A nanobody against a DNA alkylation repair protein

The target was a DNA alkylation repair protein from Trichococcus flocculiformis, possibly a single domain of it: GFKSKTDTVLLEEIIKNNLNQKEFFINKAIGWSLRDFSKTNPVWVRAFISAHKDDLSSLSIREGSKYV

The starting binder was a nanobody (VHH): DVQLVESGGGLVQPGGSLRLSCAASGRISSTAPMGWFRQAPGKAREFVVAIGGGGSTADAVSLEGRFTISRDNAKNTVYLQINSLRPEDTAVYYCASVVRIGGGYYYPSNFEIYWGQGTLVTVSS

This is the structural model for those sequences.
């Protein structure tokens, strides 16, 4: 974990860059996981993406809806 | 109960090649998304390349295709092939895996990145 909440503007910028790289990786992983599950239950995945499109990243939606 | 063990780092000359390995054990399934990040001195850890359980890959565009990921599902191991090494590739390379830690939802907060300890790659003449 980060203890940067007491820190300078420079430290905040370093943390944001680190979080952006991690967020990309996680959002790709979420999308690929949804895509894989859609091979088993496409109806659930379609409904899940529709119900949560404001909470899911556009990257996760794009990757996850490939087969639905 | 999740372990990622990197190996293969070392000192190489500019223009050379290196192959890193990352063996996964514990609760990391053979289909878990995995990838590589790197961190140069004084810089933020940056994404390099990732591979999904179905074989789809993504790489950082700025790396010009010099970094190739592959996986051996039987050994639960991913590999990073680094070609045409440059001094700016000097960094600690971390294996990473995305593990689901929450309930039945596919939200980012229900996933966590598990990291290896890193392996140092130094590119110098």
């Amino acid at each position: 974990g980060f203890k940067s909440k007491t820190d300078t503007v420079l430290l905040e910028e370093i943390i944001k860059n680190n979080l952006n790289q991690k967020e990309f990786f996680i959002n790709k992983a979420i999308g690929w996981s949804l895509r894989d599950f859609s091979k088993t239950n496409p109806v659930w995945v379609r409904a899940f993406i529709s119900a949560h499109k404001d909470d899911l990243s556009s990257l996760s939606i794009r990757e996850g809806s490939k087969y639905v | 109960d999740v372990q990622l063990v990197e190996s293969g780092g070392g000192l190489v000359q500019p223009g050379g090649s290196l192959r890193l390995s990352c063996a996964a054990s514990g609760r990391i399934s053979s289909t878990a998304p995995m990838g590589w990040f790197r961190q140069a001195p004084g810089k933020a850890r940056e994404f390099v390349v990732a591979i999904g359980g179905g074989g789809s890959t993504a790489d950082a565009v700025s790396l010009e295709g010099r970094f190739t990921i592959s996986r051996d599902n039987a050994k639960n191991t991913v590999y990073l092939q680094i070609n045409s090494l440059r001094p700016e590739d000097t960094a600690v390379y971390y294996c990473a895996s995305v593990v689901r830690i929450g309930g039945g939802y596919y939200y980012p907060s229900n996933f966590e990145i598990y990291w290896g300890q890193g392996t140092l790659v130094t590119v110098s003449s």

The site was almost entirely helical. Target Phe25 lay against the binder's framework and its CDR2 and CDR3 loops, target Trp32 met CDR2, and CDR3 extended over target Ile30, Leu34, Trp44, Phe48 and His52. Residues are numbered sequentially along each chain, not by an antibody convention.

All structures and binding effects here were computed rather than measured, and may be mistaken. Each trial made one mutation in the working design, meaning the best binder up to that point.

Trial 1 put methionine in place of Pro108, a CDR3 residue resting on target Ile30. In essence, the mutation moved predicted binding nowhere, and proline stayed. Methionine lay against target Glu23, Ile26 and Asn27 instead, apparently trading one patch for another of similar worth.

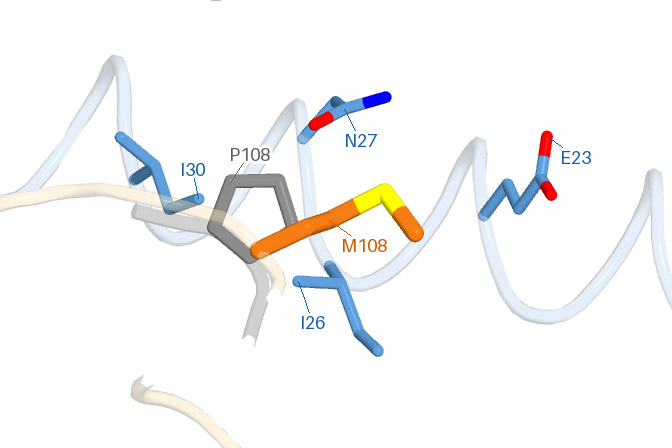
Methionine (orange) in place of binder Pro108 (gray), with target Glu23, Ile26, Asn27 and Ile30 (blue). Here and below, any dashes link polar atoms that lie close in one sampled model; the description keeps to bonds found in a majority of the models.

Trial 2 put alanine in place of Ser97 in CDR3, which grazed target Phe25. According to the structural model, this left binding unaffected, and it was not kept. Alanine made no lasting target contact, and the serine hydroxyl had probably contributed little.

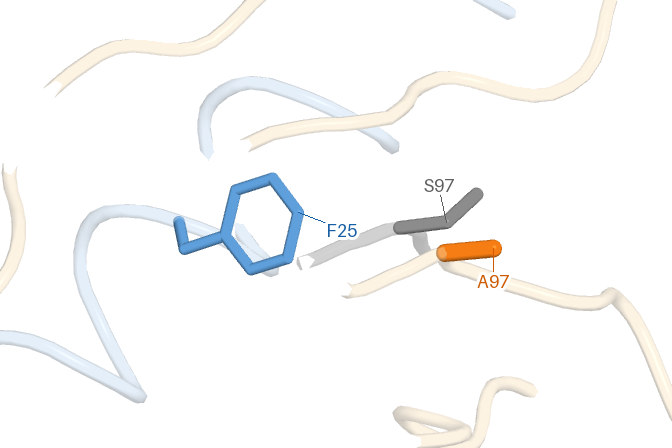
Alanine in place of binder Ser97, with target Phe25.

Trial 3 put serine in place of Gly104, a CDR3 residue just brushing target Trp44. For this binder, the mutation was predicted to be neutral, so glycine remained. Serine found no steady partner on the target, which may explain the indifference.

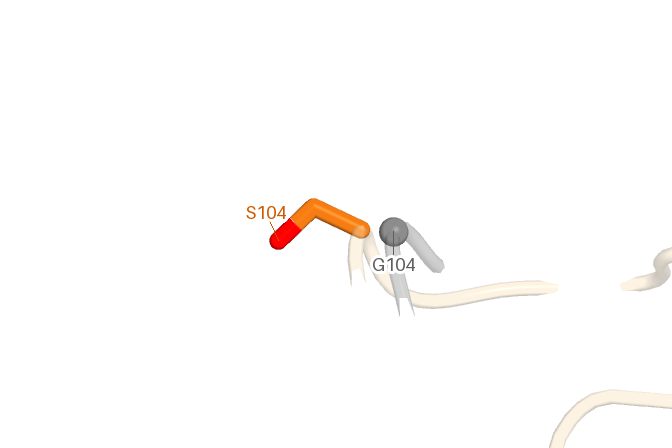
Serine in place of binder Gly104.

Trial 4 put tyrosine in place of Gly35 in CDR1, which lightly touched target Phe25. So edited, the binder was expected to bind less strongly, and the mutation was dropped. The complex could not be modelled reliably, leaving the new contacts unknown. A large ring may simply have lacked room where glycine had been.

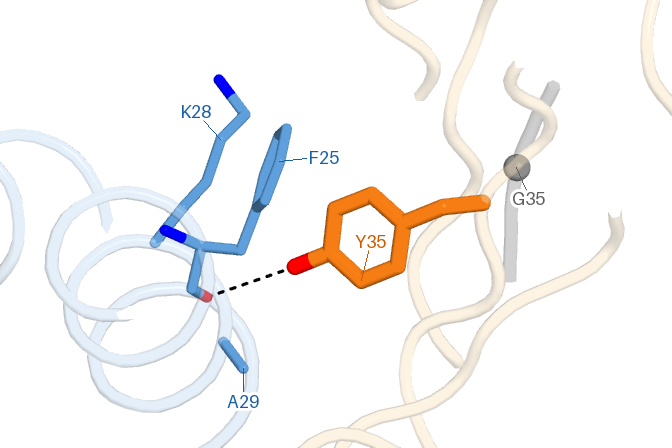
Tyrosine in place of binder Gly35, with target Phe25, Lys28 and Ala29.

Trial 5 put leucine in place of Tyr107 in CDR3, which lay against target His52 and Asp55 and hydrogen-bonded to the histidine. With this mutation, the predicted hold on the target tightened, and Leu107 entered the working design. Leucine gave up the hydrogen bond and settled among target Phe48, His52 and Leu56. Binder Tyr106 also reached target Phe37, while the binder's own Phe37 left target Gln21. Nonpolar packing here was probably worth more than the polar bond, for which water competes.

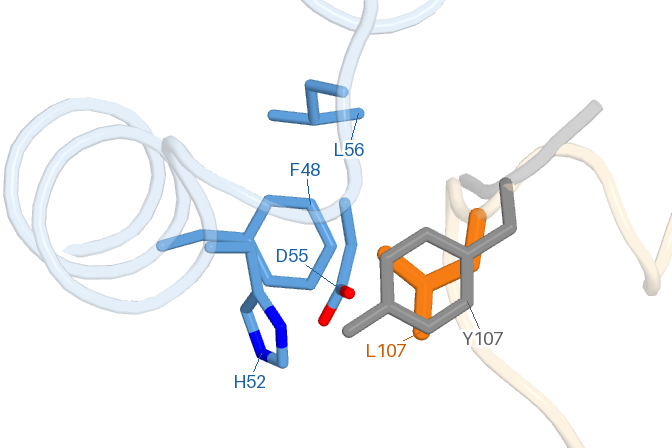
Leucine in place of binder Tyr107, with target Phe48, His52, Asp55 and Leu56.

Trial 6 put alanine in place of Val98, a CDR3 residue touching target Phe25 and Ala29. Put simply, this pushed predicted binding upward, and Ala98 was carried forward. Alanine touched only target Phe25, but binder Phe37 regained target Gln21 and binder Phe111 reached target Ile26. The smaller side chain may have let the surrounding surfaces sit closer.

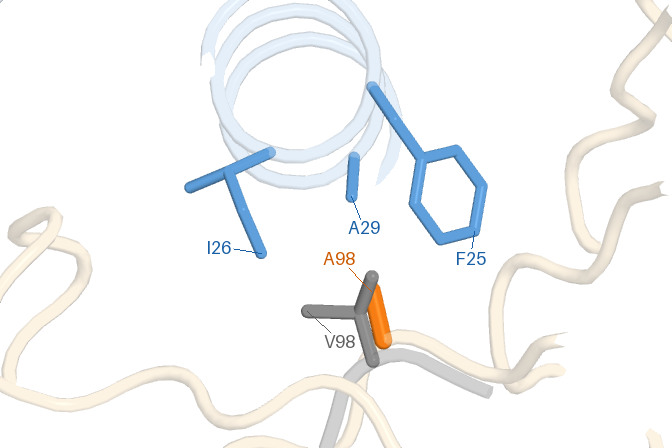
Alanine in place of binder Val98, with target Phe25, Ile26 and Ala29.

Trial 7 put isoleucine in place of Tyr106 in CDR3, which spanned target Ser33, Leu34, Phe37, Trp44 and Phe48. According to the model, this decreased binding, and tyrosine was retained. Isoleucine touched target Ile30, Ser33 and Leu34 but was evidently too short to reach the aromatic rings. A new backbone hydrogen bond from binder Gly54 to target Asp36, and contact between binder Tyr105 and target His52, did not compensate.

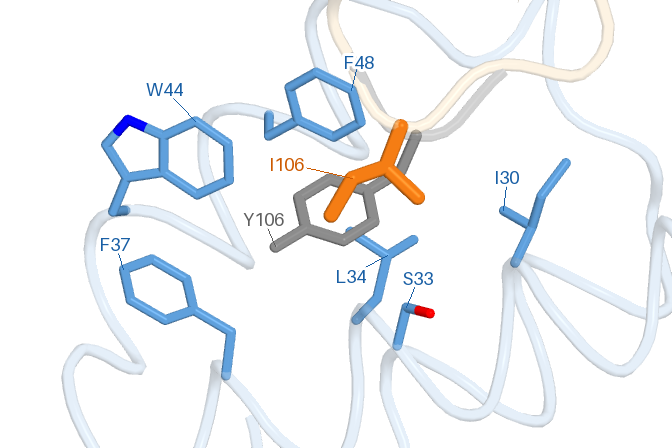
Isoleucine in place of binder Tyr106, with target Ile30, Ser33, Leu34, Phe37, Trp44 and Phe48.

Trial 8 put aspartate in place of Ala58 in CDR2, which sat against target Lys28 and Trp32. For this binder, the mutation was computed to be neutral, and alanine stayed. Aspartate kept both neighbours and formed a salt bridge with the lysine, while framework contacts with target Lys22 and Phe25 were lost. Those losses, or the cost of stripping water from the charges, may have cancelled the gain.

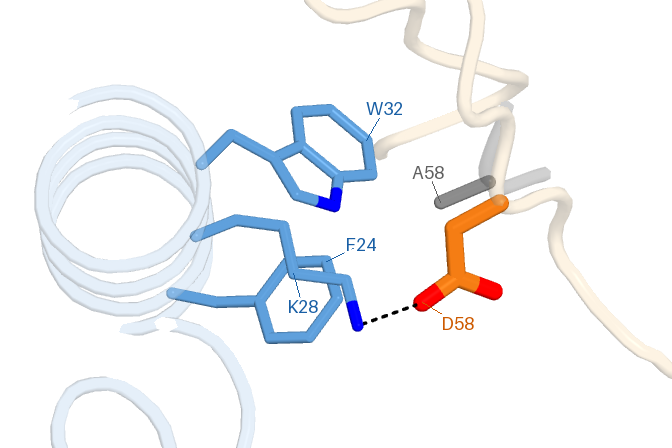
Aspartate in place of binder Ala58, with target Phe24, Lys28 and Trp32.

Trial 9 put serine in place of Leu107, which nestled among target Phe48, His52 and Leu56. Edited this way, the binder was predicted to bind less strongly, so leucine remained. Serine only skimmed target Ile30, and binder Tyr106 lost target Phe37. A small polar side chain presumably left the hydrophobic patch uncovered.

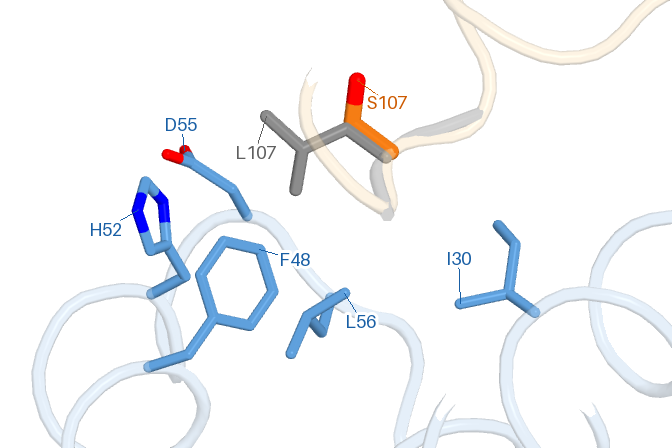
Serine in place of binder Leu107, with target Ile30, Phe48, His52 and Leu56.

Trial 10 put lysine in place of Tyr105, a CDR3 residue leaning on target Phe48. With lysine there, the modelled hold was unchanged, as was the working design. Lysine leaned on the same ring, suggesting that this contact did not require an aromatic partner.

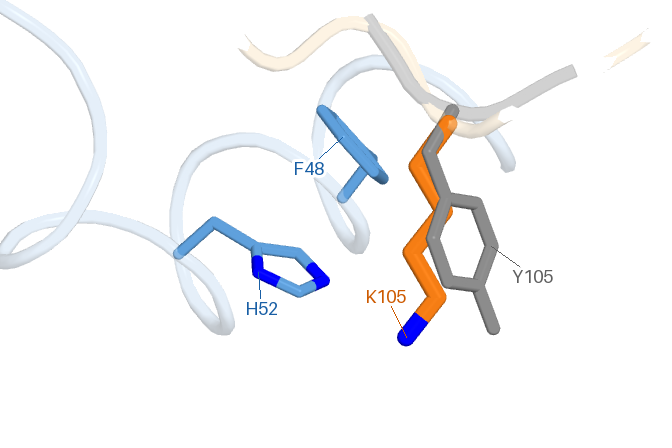
Lysine in place of binder Tyr105, with target Phe48 and His52.

Trial 11 put phenylalanine in place of Ala98, which touched only target Phe25. In short, this pushed predicted binding downward, and alanine was kept. The ring reached target Phe25, Ile26, Ala29 and Ile30, and the backbone of binder Gly54 bonded to target Asp36, but binder Phe111 lost target Ile26 and Ile30. The new ring seems to have won its contacts by displacing a well-seated neighbour.

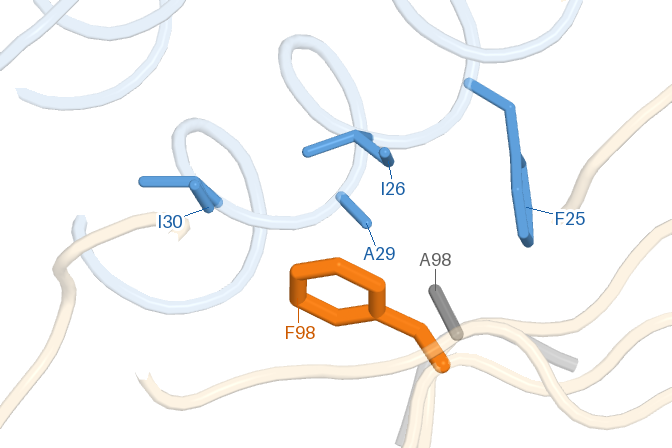
Phenylalanine in place of binder Ala98, with target Phe25, Ile26, Ala29 and Ile30.

Trial 12 put valine in place of Ile51 in CDR2, which made glancing contact with target Trp32. According to the model, binding was unaffected, and isoleucine stayed. Valine met the tryptophan just as faintly, so the missing carbon probably mattered little.

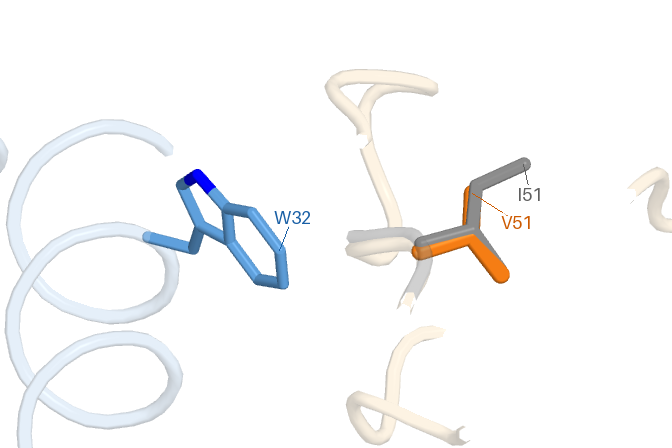
Valine in place of binder Ile51, with target Trp32.

Trial 13 put arginine in place of Tyr106, still spread across target Ser33, Leu34, Phe37, Trp44 and Phe48. For this binder, the mutation neither helped nor hindered predicted binding, and it was not adopted. Arginine kept all of these but Trp44 and hydrogen-bonded to target Ser33. Its long chain and flat guanidinium group could apparently stand in for the ring, reaching aromatic residues that isoleucine had missed.

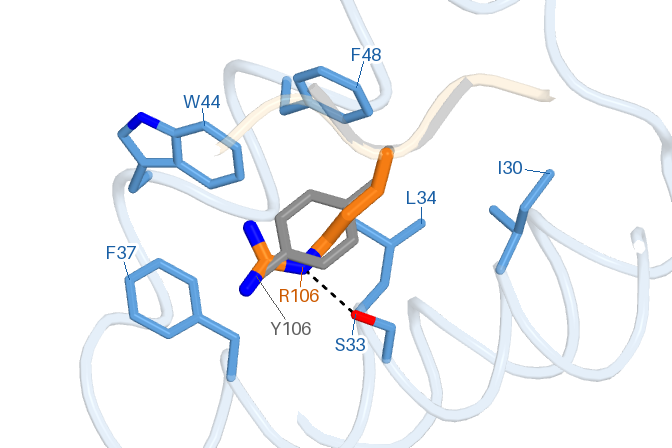
Arginine in place of binder Tyr106, with target Ser33, Leu34, Phe37, Trp44 and Phe48.

Trial 14 put glycine in place of Tyr105, which rested on target Phe48. Thus altered, the binder was expected to bind more strongly, and Gly105 joined the working design. Glycine scarcely touched that ring, and binder Phe111 lost target Ile26, so the contacts did not explain the gain. Glycine's backbone freedom may have eased the seating of binder Tyr106 and Leu107.

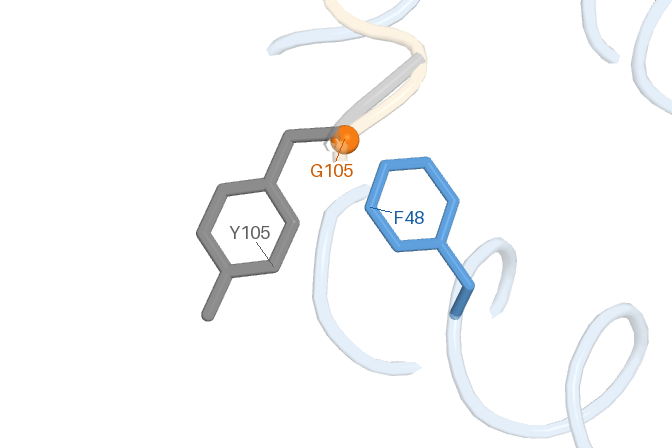
Glycine in place of binder Tyr105, with target Phe48.

Trial 15 put arginine in place of Ile101, a CDR3 residue without a steady target partner. With this mutation, the predicted hold stayed the same, and isoleucine remained. Arginine found no partner either, so its charge probably had little to act on.

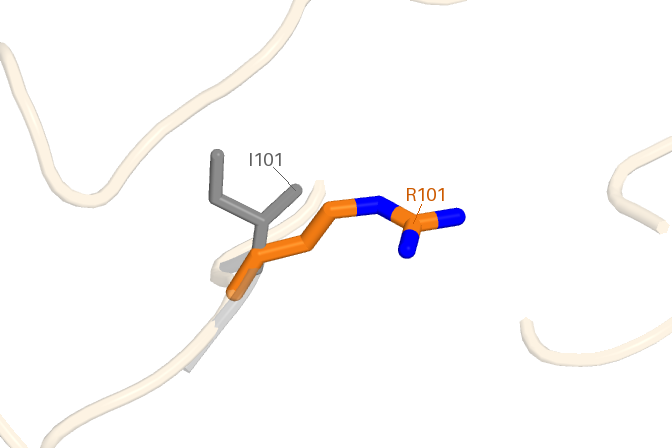
Arginine in place of binder Ile101.

Trial 16 put threonine in place of Ile28 in CDR1, which stood clear of the target. Essentially, this moved computed binding neither way, and it was set aside. Threonine also stood clear, presumably too distant to matter.

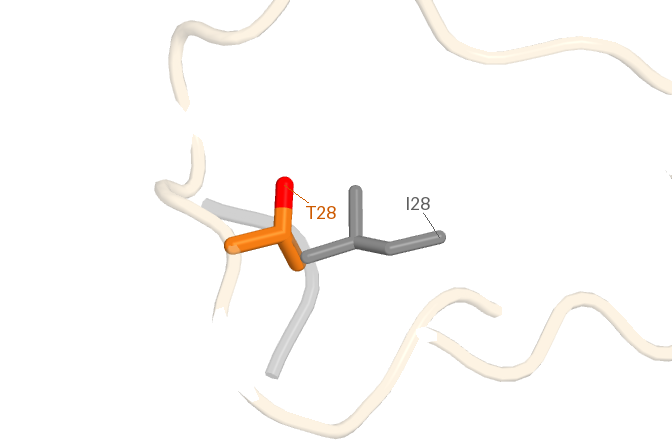
Threonine in place of binder Ile28.

Trial 17 put lysine in place of Glu112 in CDR3, which had no persistent target contact. According to the model, the charge reversal left binding unaffected, and glutamate stayed. Binder Glu46 came against target Gln21, but the lysine remained unengaged, a likely reason for the tolerance.

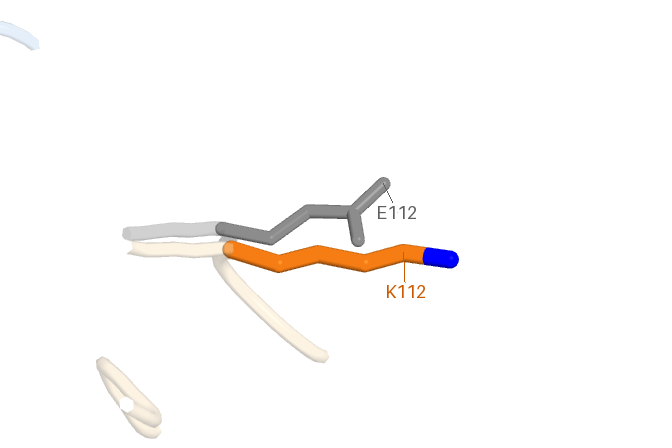
Lysine in place of binder Glu112.

Trial 18 put glycine in place of Leu107, which covered target Phe48, His52 and Leu56. For this binder, the mutation was predicted to hinder binding, and it was discarded. Glycine merely brushed target Ile30, Phe48 and Leu56. Unlike at binder position 105, the side chain here appeared to be needed for packing.

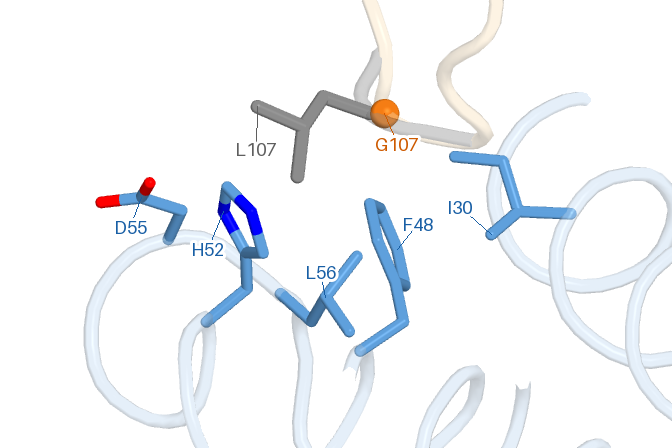
Glycine in place of binder Leu107, with target Ile30, Phe48, His52 and Leu56.

Trial 19 put the original tyrosine in place of Leu107, again seated on target Phe48, His52 and Leu56. So edited, the binder was predicted to bind far less strongly, and leucine was retained. Tyrosine touched target Phe48 and restored the hydrogen bond to target His52, but lost target Leu56. The longer, polar-tipped ring probably fitted the patch poorly, although the contacts alone did not explain so large a drop.

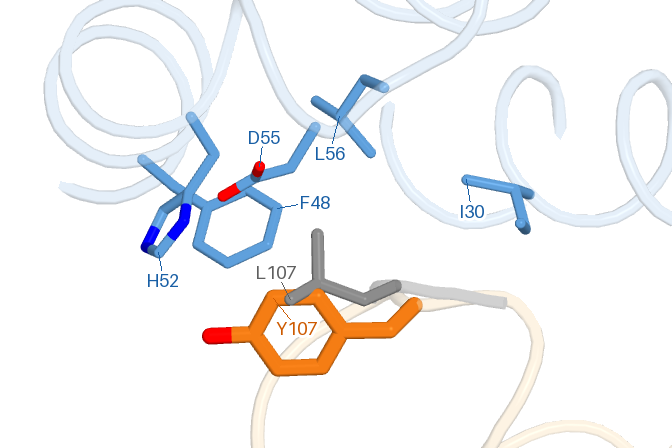
Tyrosine in place of binder Leu107, with target Phe48, His52, Asp55 and Leu56.

The best design overall carried alanine in place of Val98, glycine in place of Tyr105 and leucine in place of Tyr107: DVQLVESGGGLVQPGGSLRLSCAASGRISSTAPMGWFRQAPGKAREFVVAIGGGGSTADAVSLEGRFTISRDNAKNTVYLQINSLRPEDTAVYYCASAVRIGGGGYLPSNFEIYWGQGTLVTVSS

It was predicted to bind far better than the starting nanobody, with moderate confidence in the modelled interface.

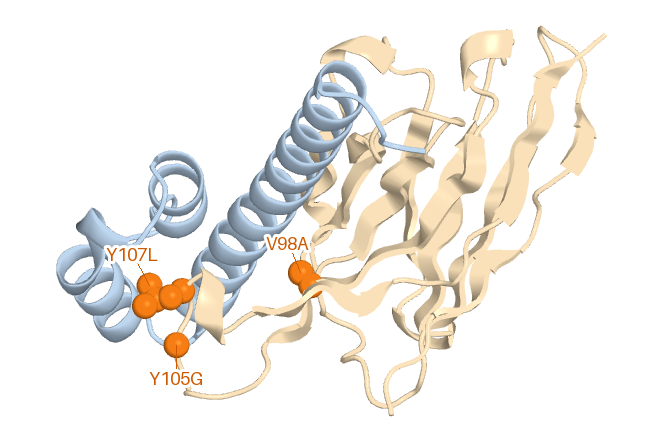
The final complex, with the target pale blue, the binder pale orange and the mutated positions 98, 105 and 107 as orange spheres.

The predictions favor a binder that encloses target Phe25 with framework Phe37 and Phe47, Ile113, and the small Ala50, Ala96 and Ala98. In the final model, binder Ala50, Ser56 and Ala58 also covered target Trp32, and binder Pro108 and Phe111 covered target Ile30. Hydrogen bonds joined binder Ser56 to target Arg35 and, through the backbone, binder Phe47 to target Gln21. Most of these positions were never varied, so their importance is inferred from structure alone.

Within the binder's CDR3, the predictions favor alanine at 98, glycine at 105, a long side chain with a flat end, such as tyrosine or arginine, at 106 to reach target Phe37 and Phe48, and nonpolar leucine at 107 against target Phe48 and Leu56. They disfavor large rings at binder positions 35 and 98, the shorter isoleucine at 106, and serine, glycine or tyrosine at 107. An added salt bridge and mutations away from the interface brought no predicted gain, which suggests that this site chiefly rewards close hydrophobic fit without crowding.